Designing a nanobody against an HpcH/HpaI aldolase

An arginine on one helix of the HpcH/HpaI aldolase from Mycoavidus cysteinexigens offers a binder two kinds of chemistry: a charged tip and a long stem for nonpolar side chains to lie against. This enzyme, or possibly one domain of it, is the target, and the binder is a 120-residue nanobody. All structures and outcomes here are computed, and none was measured in a laboratory.

Target sequence: MNAAKITELEIIDTPYFDARDFDGLIADSLRVRELGYTGKAAIHPLQIQHINEIFQPDEAELYRARRIVATAQENEGNAYLLDGTLIGTPLIKAAQRLLDKYDQINR

Starting nanobody: QVQLQESGGGLVQAGGSLRLSCAASGSTFDIARYGWYRQAPGKQRELLASIILGDIRRYADSVKDRFTISRDNAKNTVYLQINSLKPEDTAVYYCNSSEDVWGSGSNNYWGQGTQVTVSS

Folding the sequences together gives this model.
Amino acid sequence: MNAAKITELEIIDTPYFDARDFDGLIADSLRVRELGYTGKAAIHPLQIQHINEIFQPDEAELYRARRIVATAQENEGNAYLLDGTLIGTPLIKAAQRLLDKYDQINR
Amino acid sequence: QVQLQESGGGLVQAGGSLRLSCAASGSTFDIARYGWYRQAPGKQRELLASIILGDIRRYADSVKDRFTISRDNAKNTVYLQINSLKPEDTAVYYCNSSEDVWGSGSNNYWGQGTQVTVSS
């Protein structure tokens, strides 16, 4: 099991058992990421790099999440403004979940 | 609870533009993710654009050159500017908000939708 999370994803039962079709794998991975999935199982080592690149947060997301969490710690968890955006508990929790998943993927 | 109300749709000729609005009420405007989706008759709902963690903007490749997502904190409103419209853009456009960056999980809220019809 090579993904960070297994769900009821079609990747186990879908046409992406074609380990040599990377274009199809990438397209399907982007589609399920947009549906809210956080990982995809790989059936072949060659798929792992493509999957990890798609599901890993990018530098902008990581930077934003780190700023939210750091600023929240300084404000003792109270709602506050960051760059004109009201940051409350839901956004702080979302930022922390993103950072936790990144650490899980890249440990 | 977040309540979402879309507006700004209508009938427009090909090549035209519209600005769709998504007014958020009932809670703070600090939701982790806002997204704009559309659904044409007989088709699956598709993601067009999103604002993530209050500032990061993402676009589907099919619309990235024509659509712009933005927000106005003073009005608690998220916008989708849709330019150079084509008949293929005819659909109901939905605003979505989520407490999760990925757009999944509980506390995922949808508006009622606004119809965009593009005539040739």

Numbering runs sequentially along each chain, without an antibody scheme. The arginine is target R64, met by L53, D55 and I56 of the nanobody's CDR2, the second of its three binding loops. Each variant applies its swaps to the running best, initially the starting nanobody, and is compared with it.

1. What happens with D to I at position 30 and A to L at position 32, both in CDR1? Prediction: Binding is expected to be weaker. Binder D30 hydrogen-bonds to the backbone of target G88, which an isoleucine side chain cannot do, while binder A32 only grazes target L91 and A94. The variant has no reliable pose, so its new contacts are unknown.

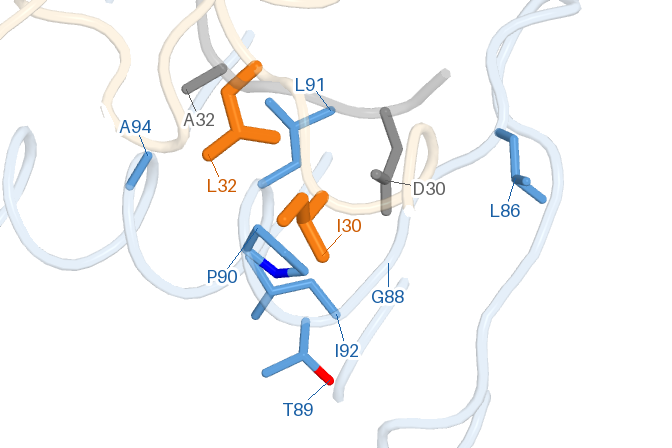
D to I at 30 and A to L at 32, overlaid on the earlier pose near target G88, L91 and A94, with old side chains gray, new ones orange and target residues blue. Throughout, dashed lines are the polar contacts of just the one model drawn; the text goes by what most predictions agree on, which may be fewer bonds.

2. How about R to T at position 58, V to P at position 101 and S to T at position 104? Prediction: These swaps are predicted to impair binding. Binder R58 forms salt bridges with target D58 and E61, and binder V101 rests on target L98; binder S104 contributes little contact. Losing the positive charge is a plausible cause, but the model cannot place the variant with confidence.

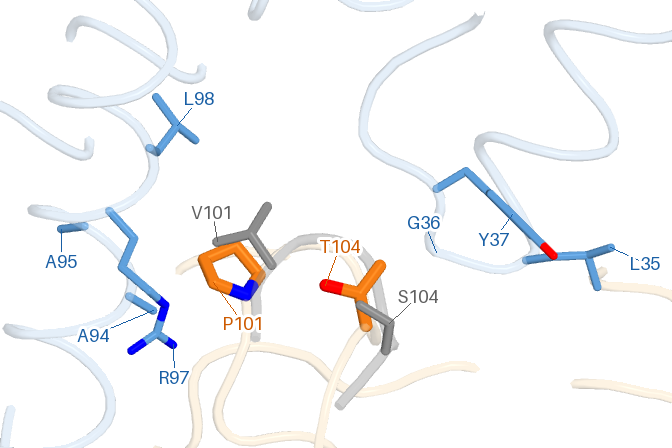
S to T at 104 and V to P at 101, overlaid on the earlier pose near target G36 and L98.

3. What follows from I to K at position 31 and R to Y at position 58? Prediction: Predicted binding is weaker. Binder I31 only brushes target L91, so the clearer chemical loss is at 58, where tyrosine offers no charge to target D58 and E61. No dependable pose emerges to check this.

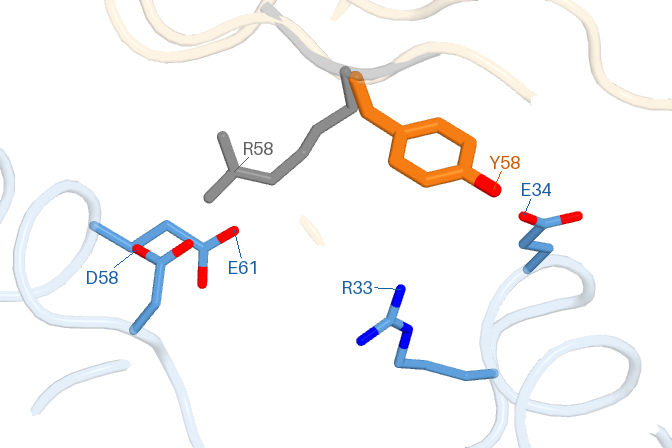
R to Y at 58, overlaid on the earlier pose near target D58 and E61.

4. What about A to L at position 32, L to T at position 53 and E to D at position 99? Prediction: The trio is predicted to impair binding, and its placement is uncertain. Binder L53 lies against target R64, A65, I68, A94 and A95, a surface that the smaller, more polar threonine may cover poorly. Binder E99 bonds to target R97 through its backbone, which aspartate could in principle still do.

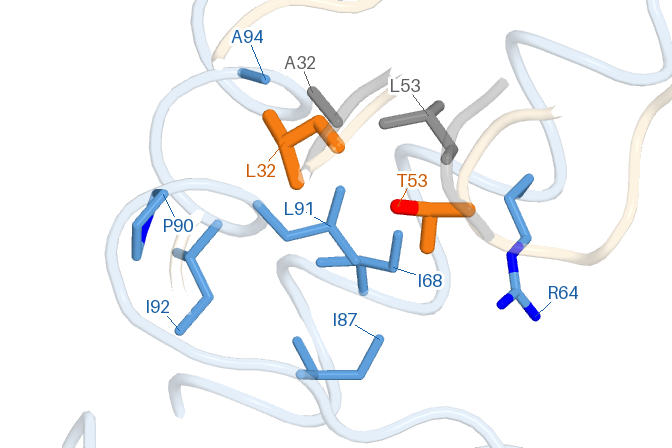
L to T at 53 and A to L at 32, overlaid on the earlier pose near target R64, I68 and L91.

5. How does the nanobody fare with D to H at position 30, L to Y at position 53 and R to P at position 58? Prediction: Modelled binding weakens, with no trustworthy pose. The swaps alter the binder's links to target G88, to the patch around target I68 and to target D58 and E61 all at once, so none can be singled out.

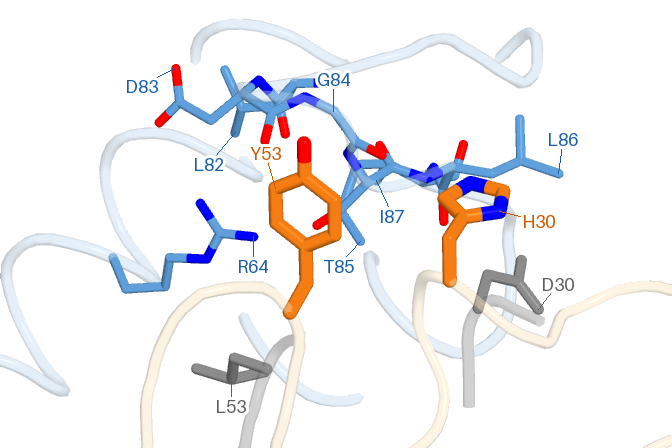
L to Y at 53 and D to H at 30, overlaid on the earlier pose near target R64, T85 and L86.

6. What comes of T to I at position 28, G to P at position 105 and N to S at position 108? Prediction: Predicted binding is stronger, and this becomes the running best. None of these positions steadily touches the target before or after. The pose shifts, however: binder L47 gains a backbone-to-backbone hydrogen bond with target L35 and contact with target G36, and binder I52 meets target E61. Proline may restrict the shape of CDR3, though its effect is not isolated.

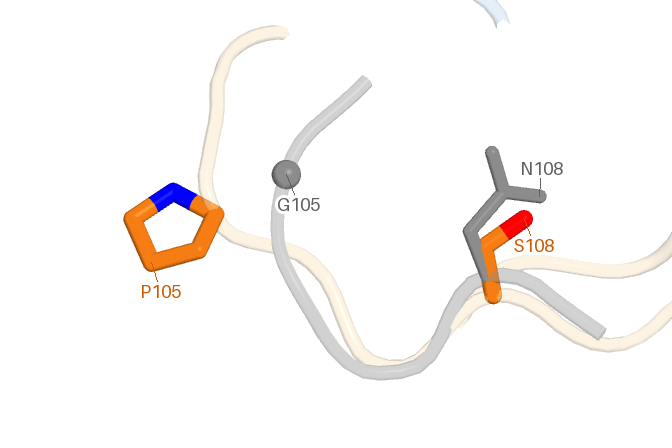
G to P at 105 and N to S at 108, with the earlier binder overlaid on the variant's pose and no target residue near enough to draw.

7. What do I to L at position 28, A to F at position 32 and D to T at position 55 bring? Prediction: Predicted binding is much weaker, and no credible pose is found. Binder D55 now has a salt bridge with target R64, which threonine gives up, although the aspartate also sits near the like charge of target D83. Phenylalanine may crowd target L91 and A94. Binder I28 has no steady contact to lose.

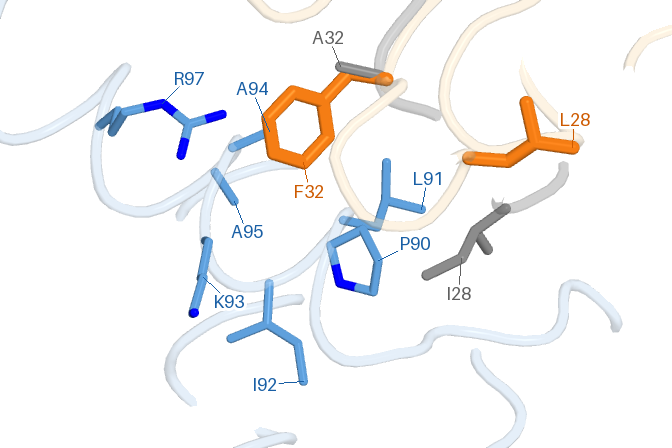
A to F at 32 and I to L at 28, overlaid on the earlier pose near target L91 and A94.

8. And R to T at position 33 with E to Q at position 99? Prediction: The pair is predicted to impair binding severely, leaving the pose unresolved. Binder R33 only skims target G36 and T38, and binder E99 uses its backbone to bond to target R97. These contacts do not explain so large a loss.

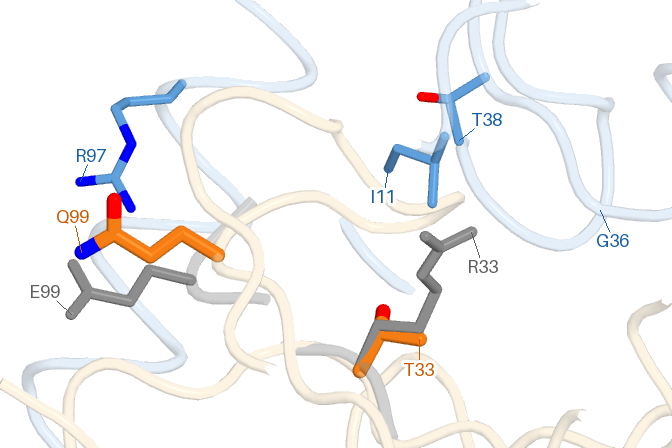
E to Q at 99 and R to T at 33, overlaid on the earlier pose near target G36, T38 and R97.

9. What is the effect of I to N at position 52, I to L at position 56 and S to D at position 104? Prediction: Computed binding drops sharply, and the model settles on no pose. Both binder isoleucines lie against target E61, with I56 also reaching target R64; binder S104 has no steady partner. The stems of these charged target residues may favor nonpolar cover of a particular shape.

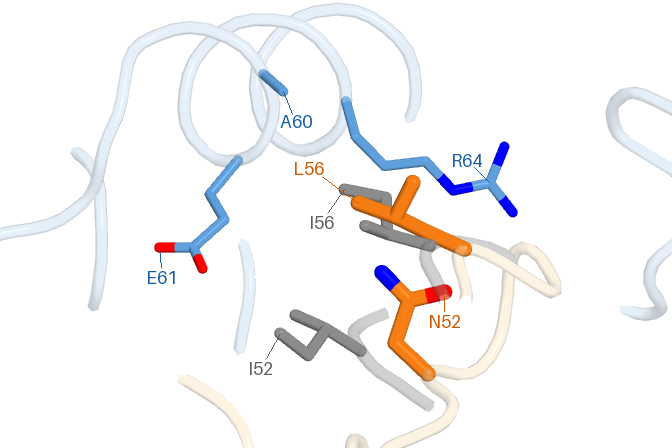
I to L at 56 and I to N at 52, overlaid on the earlier pose near target A60, E61 and R64.

10. Where do Y to L at position 34 and Y to N at position 109 lead? Prediction: They are predicted to improve binding and are carried forward. Neither position holds a steady target contact with either side chain. Framework residue E46 of the binder newly touches target L35, but the gain is otherwise unexplained and presumably indirect.

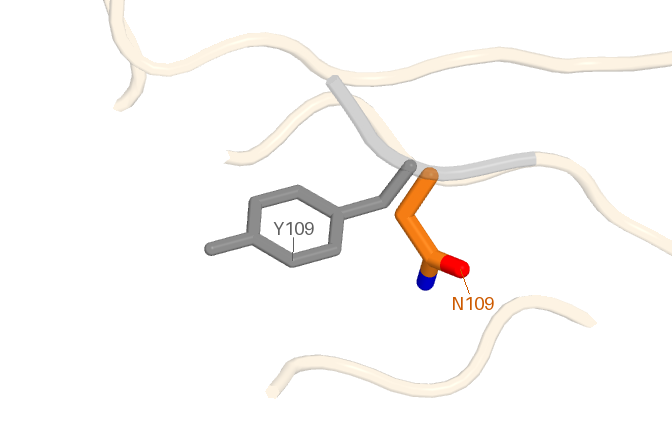
Y to N at 109, with no target residue near enough to draw.

11. What happens with G to F at position 54 and D to R at position 100? Prediction: Binding is expected to be far weaker. Binder F54 rests on target T85, which glycine hardly touched, but binder R100 forfeits the aspartate's salt bridge with target R97 and brings a like charge near it. The pose moves, and binder L53 and D55 lose their packing on target L91 and R64, respectively. Charge reversal and added bulk could both contribute.

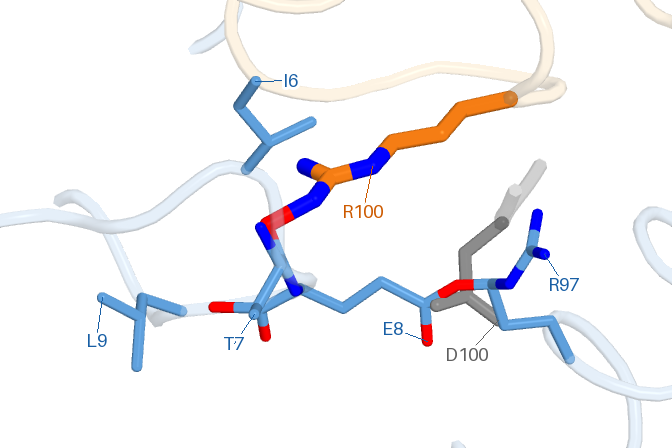
D to R at 100, near target E8, L9 and R97.

12. What about G to N at position 54 and R to I at position 57? Prediction: Modelled binding strengthens, giving a new running best. Binder N54 nestles against target T85 and L91 and hydrogen-bonds to the backbone of target L86, while position 57 has no steady contact either way. Binder R33 and Y37 gain hydrogen bonds to the backbone of target G36, though binder E46 and L53 shed some packing. A compact amide seems suited to this strand, but the two swaps are not tested separately.

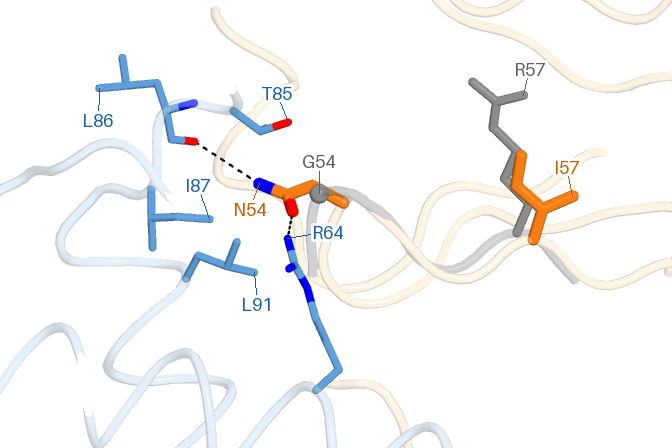
G to N at 54 and R to I at 57, near target T85, L86 and L91.

13. How do F to L at position 29 and G to T at position 103 fare? Prediction: They are predicted to impair binding. Binder F29 lies on target L86, which leucine only grazes. Binder G103 makes backbone hydrogen bonds with target T38 that vanish with threonine, perhaps because a side chain prevents so close an approach. The pose shifts, and both hydrogen bonds to target G36 go too.

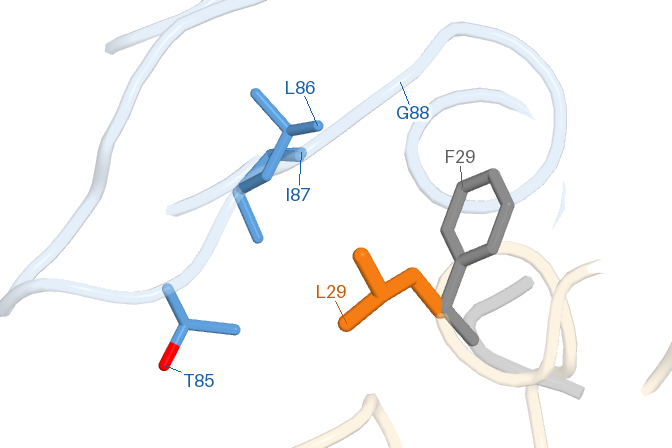
F to L at 29, near target T85 and L86.

14. What results from R to K at position 58 and N to Q at position 96? Prediction: Predicted binding is weaker. Binder K58 keeps both salt bridges to target D58 and E61, and position 96 still only brushes target I11. The losses lie elsewhere: binder W102 leaves target R33 and T38 while gaining target I105, and binder R33 loses its bond to target G36. Keeping the charges paired does not preserve the whole interface.

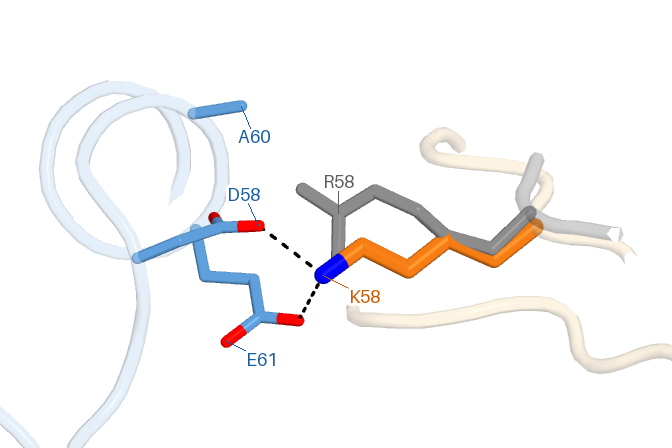
R to K at 58, near target D58 and E61.

15. What do D to L at position 30, N to W at position 54 and W to R at position 102 do? Prediction: Computed binding is much weaker, and the pose shifts. Binder L30 and W54 lose the hydrogen bonds to the backbones of target G88 and L86. Binder W102 spans target R33, T38, F55, Q56 and P57; arginine keeps only P57 of these and turns a hydrogen bond to target E61 into a salt bridge. That ion pair apparently cannot offset the combined losses.

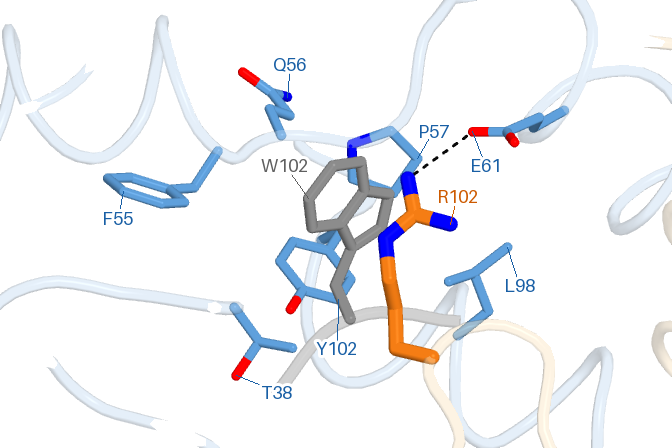
W to R at 102, near target T38, F55, P57 and E61.

16. How about R to K at position 58 with V to Y at position 101? Prediction: This pair is predicted to impair binding. Lysine again keeps the salt bridges, and binder Y101 retains target L98 while adding contact with target P57 and a hydrogen bond to target E61. Yet binder R33 and E99 lose their bonds to target G36 and R97, and binder N54 lifts off target T85. Local gains may come at the expense of the wider fit.

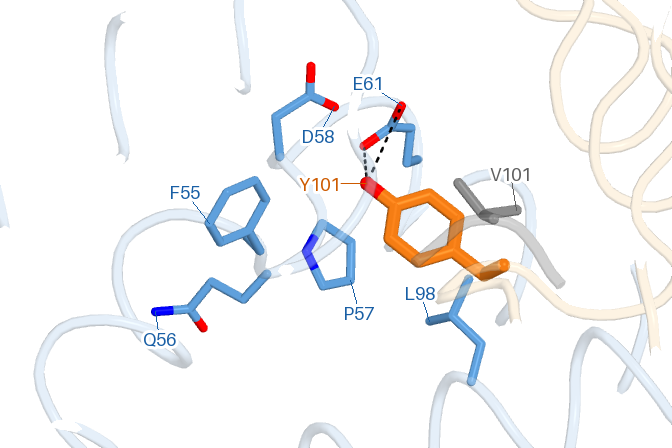
V to Y at 101, near target P57, E61 and L98.

17. What follows from F to S at position 29 and N to Y at position 109? Prediction: Modelled binding declines. Serine makes only glancing contact with target L86, and binder N54 loses its hydrogen bond to that same residue, suggesting that the ring helps seat this region. The restored tyrosine has no steady target contact, but it partly undoes variant 10 and could matter indirectly.

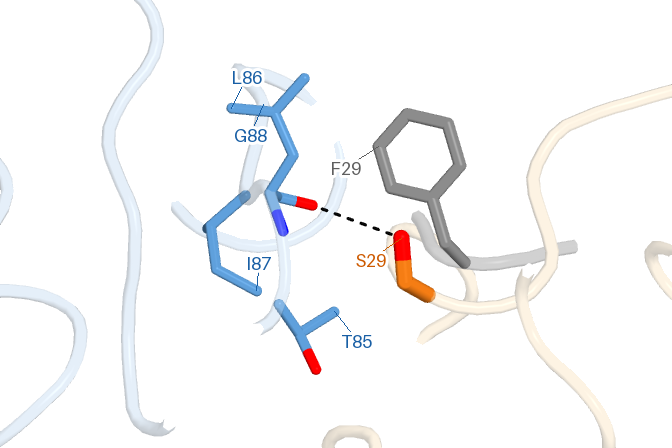
F to S at 29, near target T85 and L86.

18. What of D to E at position 30, R to M at position 58 and D to E at position 100? Prediction: Binding is expected to weaken. Binder E100 preserves the salt bridge with target R97, but the longer E30 loses the bond to target G88 and touches only target P90. Binder M58 lies against target D58 with neither salt bridge. New contacts elsewhere, including a salt bridge from binder D55 to target R64, accompany the loss of both bonds to target G36.

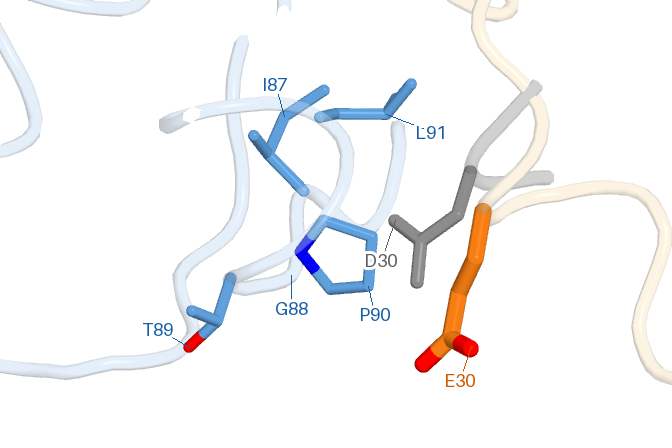
D to E at 30, near target G88 and P90.

19. What happens with F to S at position 29 and R to I at position 58? Prediction: Predicted binding is weaker. Binder S29 again scarcely reaches target L86, and the uncharged I58 only grazes target E61, with no salt bridges. Binder W102 also trades target R33 and T38 for target Y102 and I105.

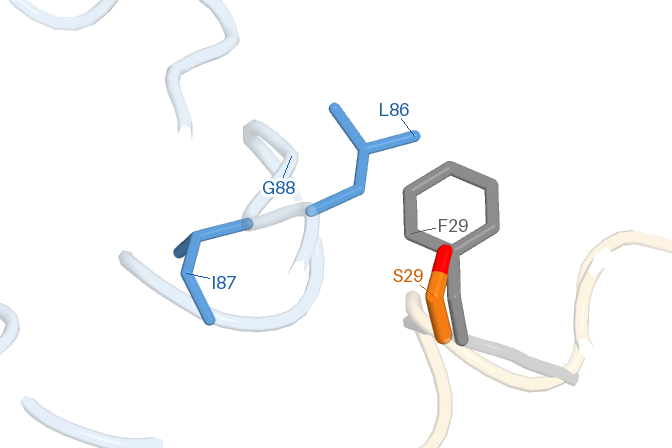
F to S at 29, near target L86 and G88.

The overall best is variant 12, which includes the swaps from variants 6 and 10. Its interface is modelled with confidence, and its predicted binding is far stronger than that of the starting nanobody.

Final nanobody: QVQLQESGGGLVQAGGSLRLSCAASGSIFDIARLGWYRQAPGKQRELLASIILNDIIRYADSVKDRFTISRDNAKNTVYLQINSLKPEDTAVYYCNSSEDVWGSPSNSNWGQGTQVTVSS

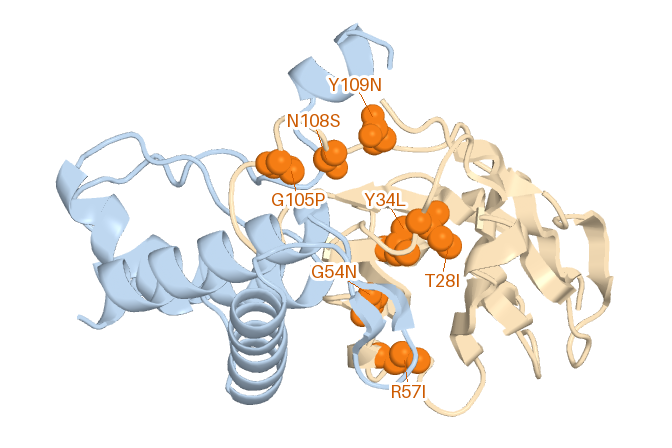
The whole final complex, with the target pale blue, the binder pale orange and side chains that differ from the start as orange spheres.

What does this target want from a binder? Every variant combines swaps, so preferences at single positions are inferences. Around target E61, R64 and I68, the predictions favor aliphatic side chains at binder positions 52, 53 and 56, aspartate at 55, and arginine at 58 to pair with target D58 and E61. Along target T85 to L91, they favor an aromatic ring at binder 29 and short hydrogen-bonding side chains at 30 and 54.

In CDR3, they favor an acid at 100 facing target R97, valine at 101 on target L98, tryptophan at 102 across target F55 to P57, and glycine at 103 against target T38. Binder P105 ends up on target I11 and I12, while binder R33, Y37 and L47 hold the backbone of target L35 and G36. Positions away from the interface can also matter. The predictions argue against large rings at binder 54, a positive charge at 100, smaller side chains at 29, and replacing R58 or W102, even when the substitute forms a salt bridge.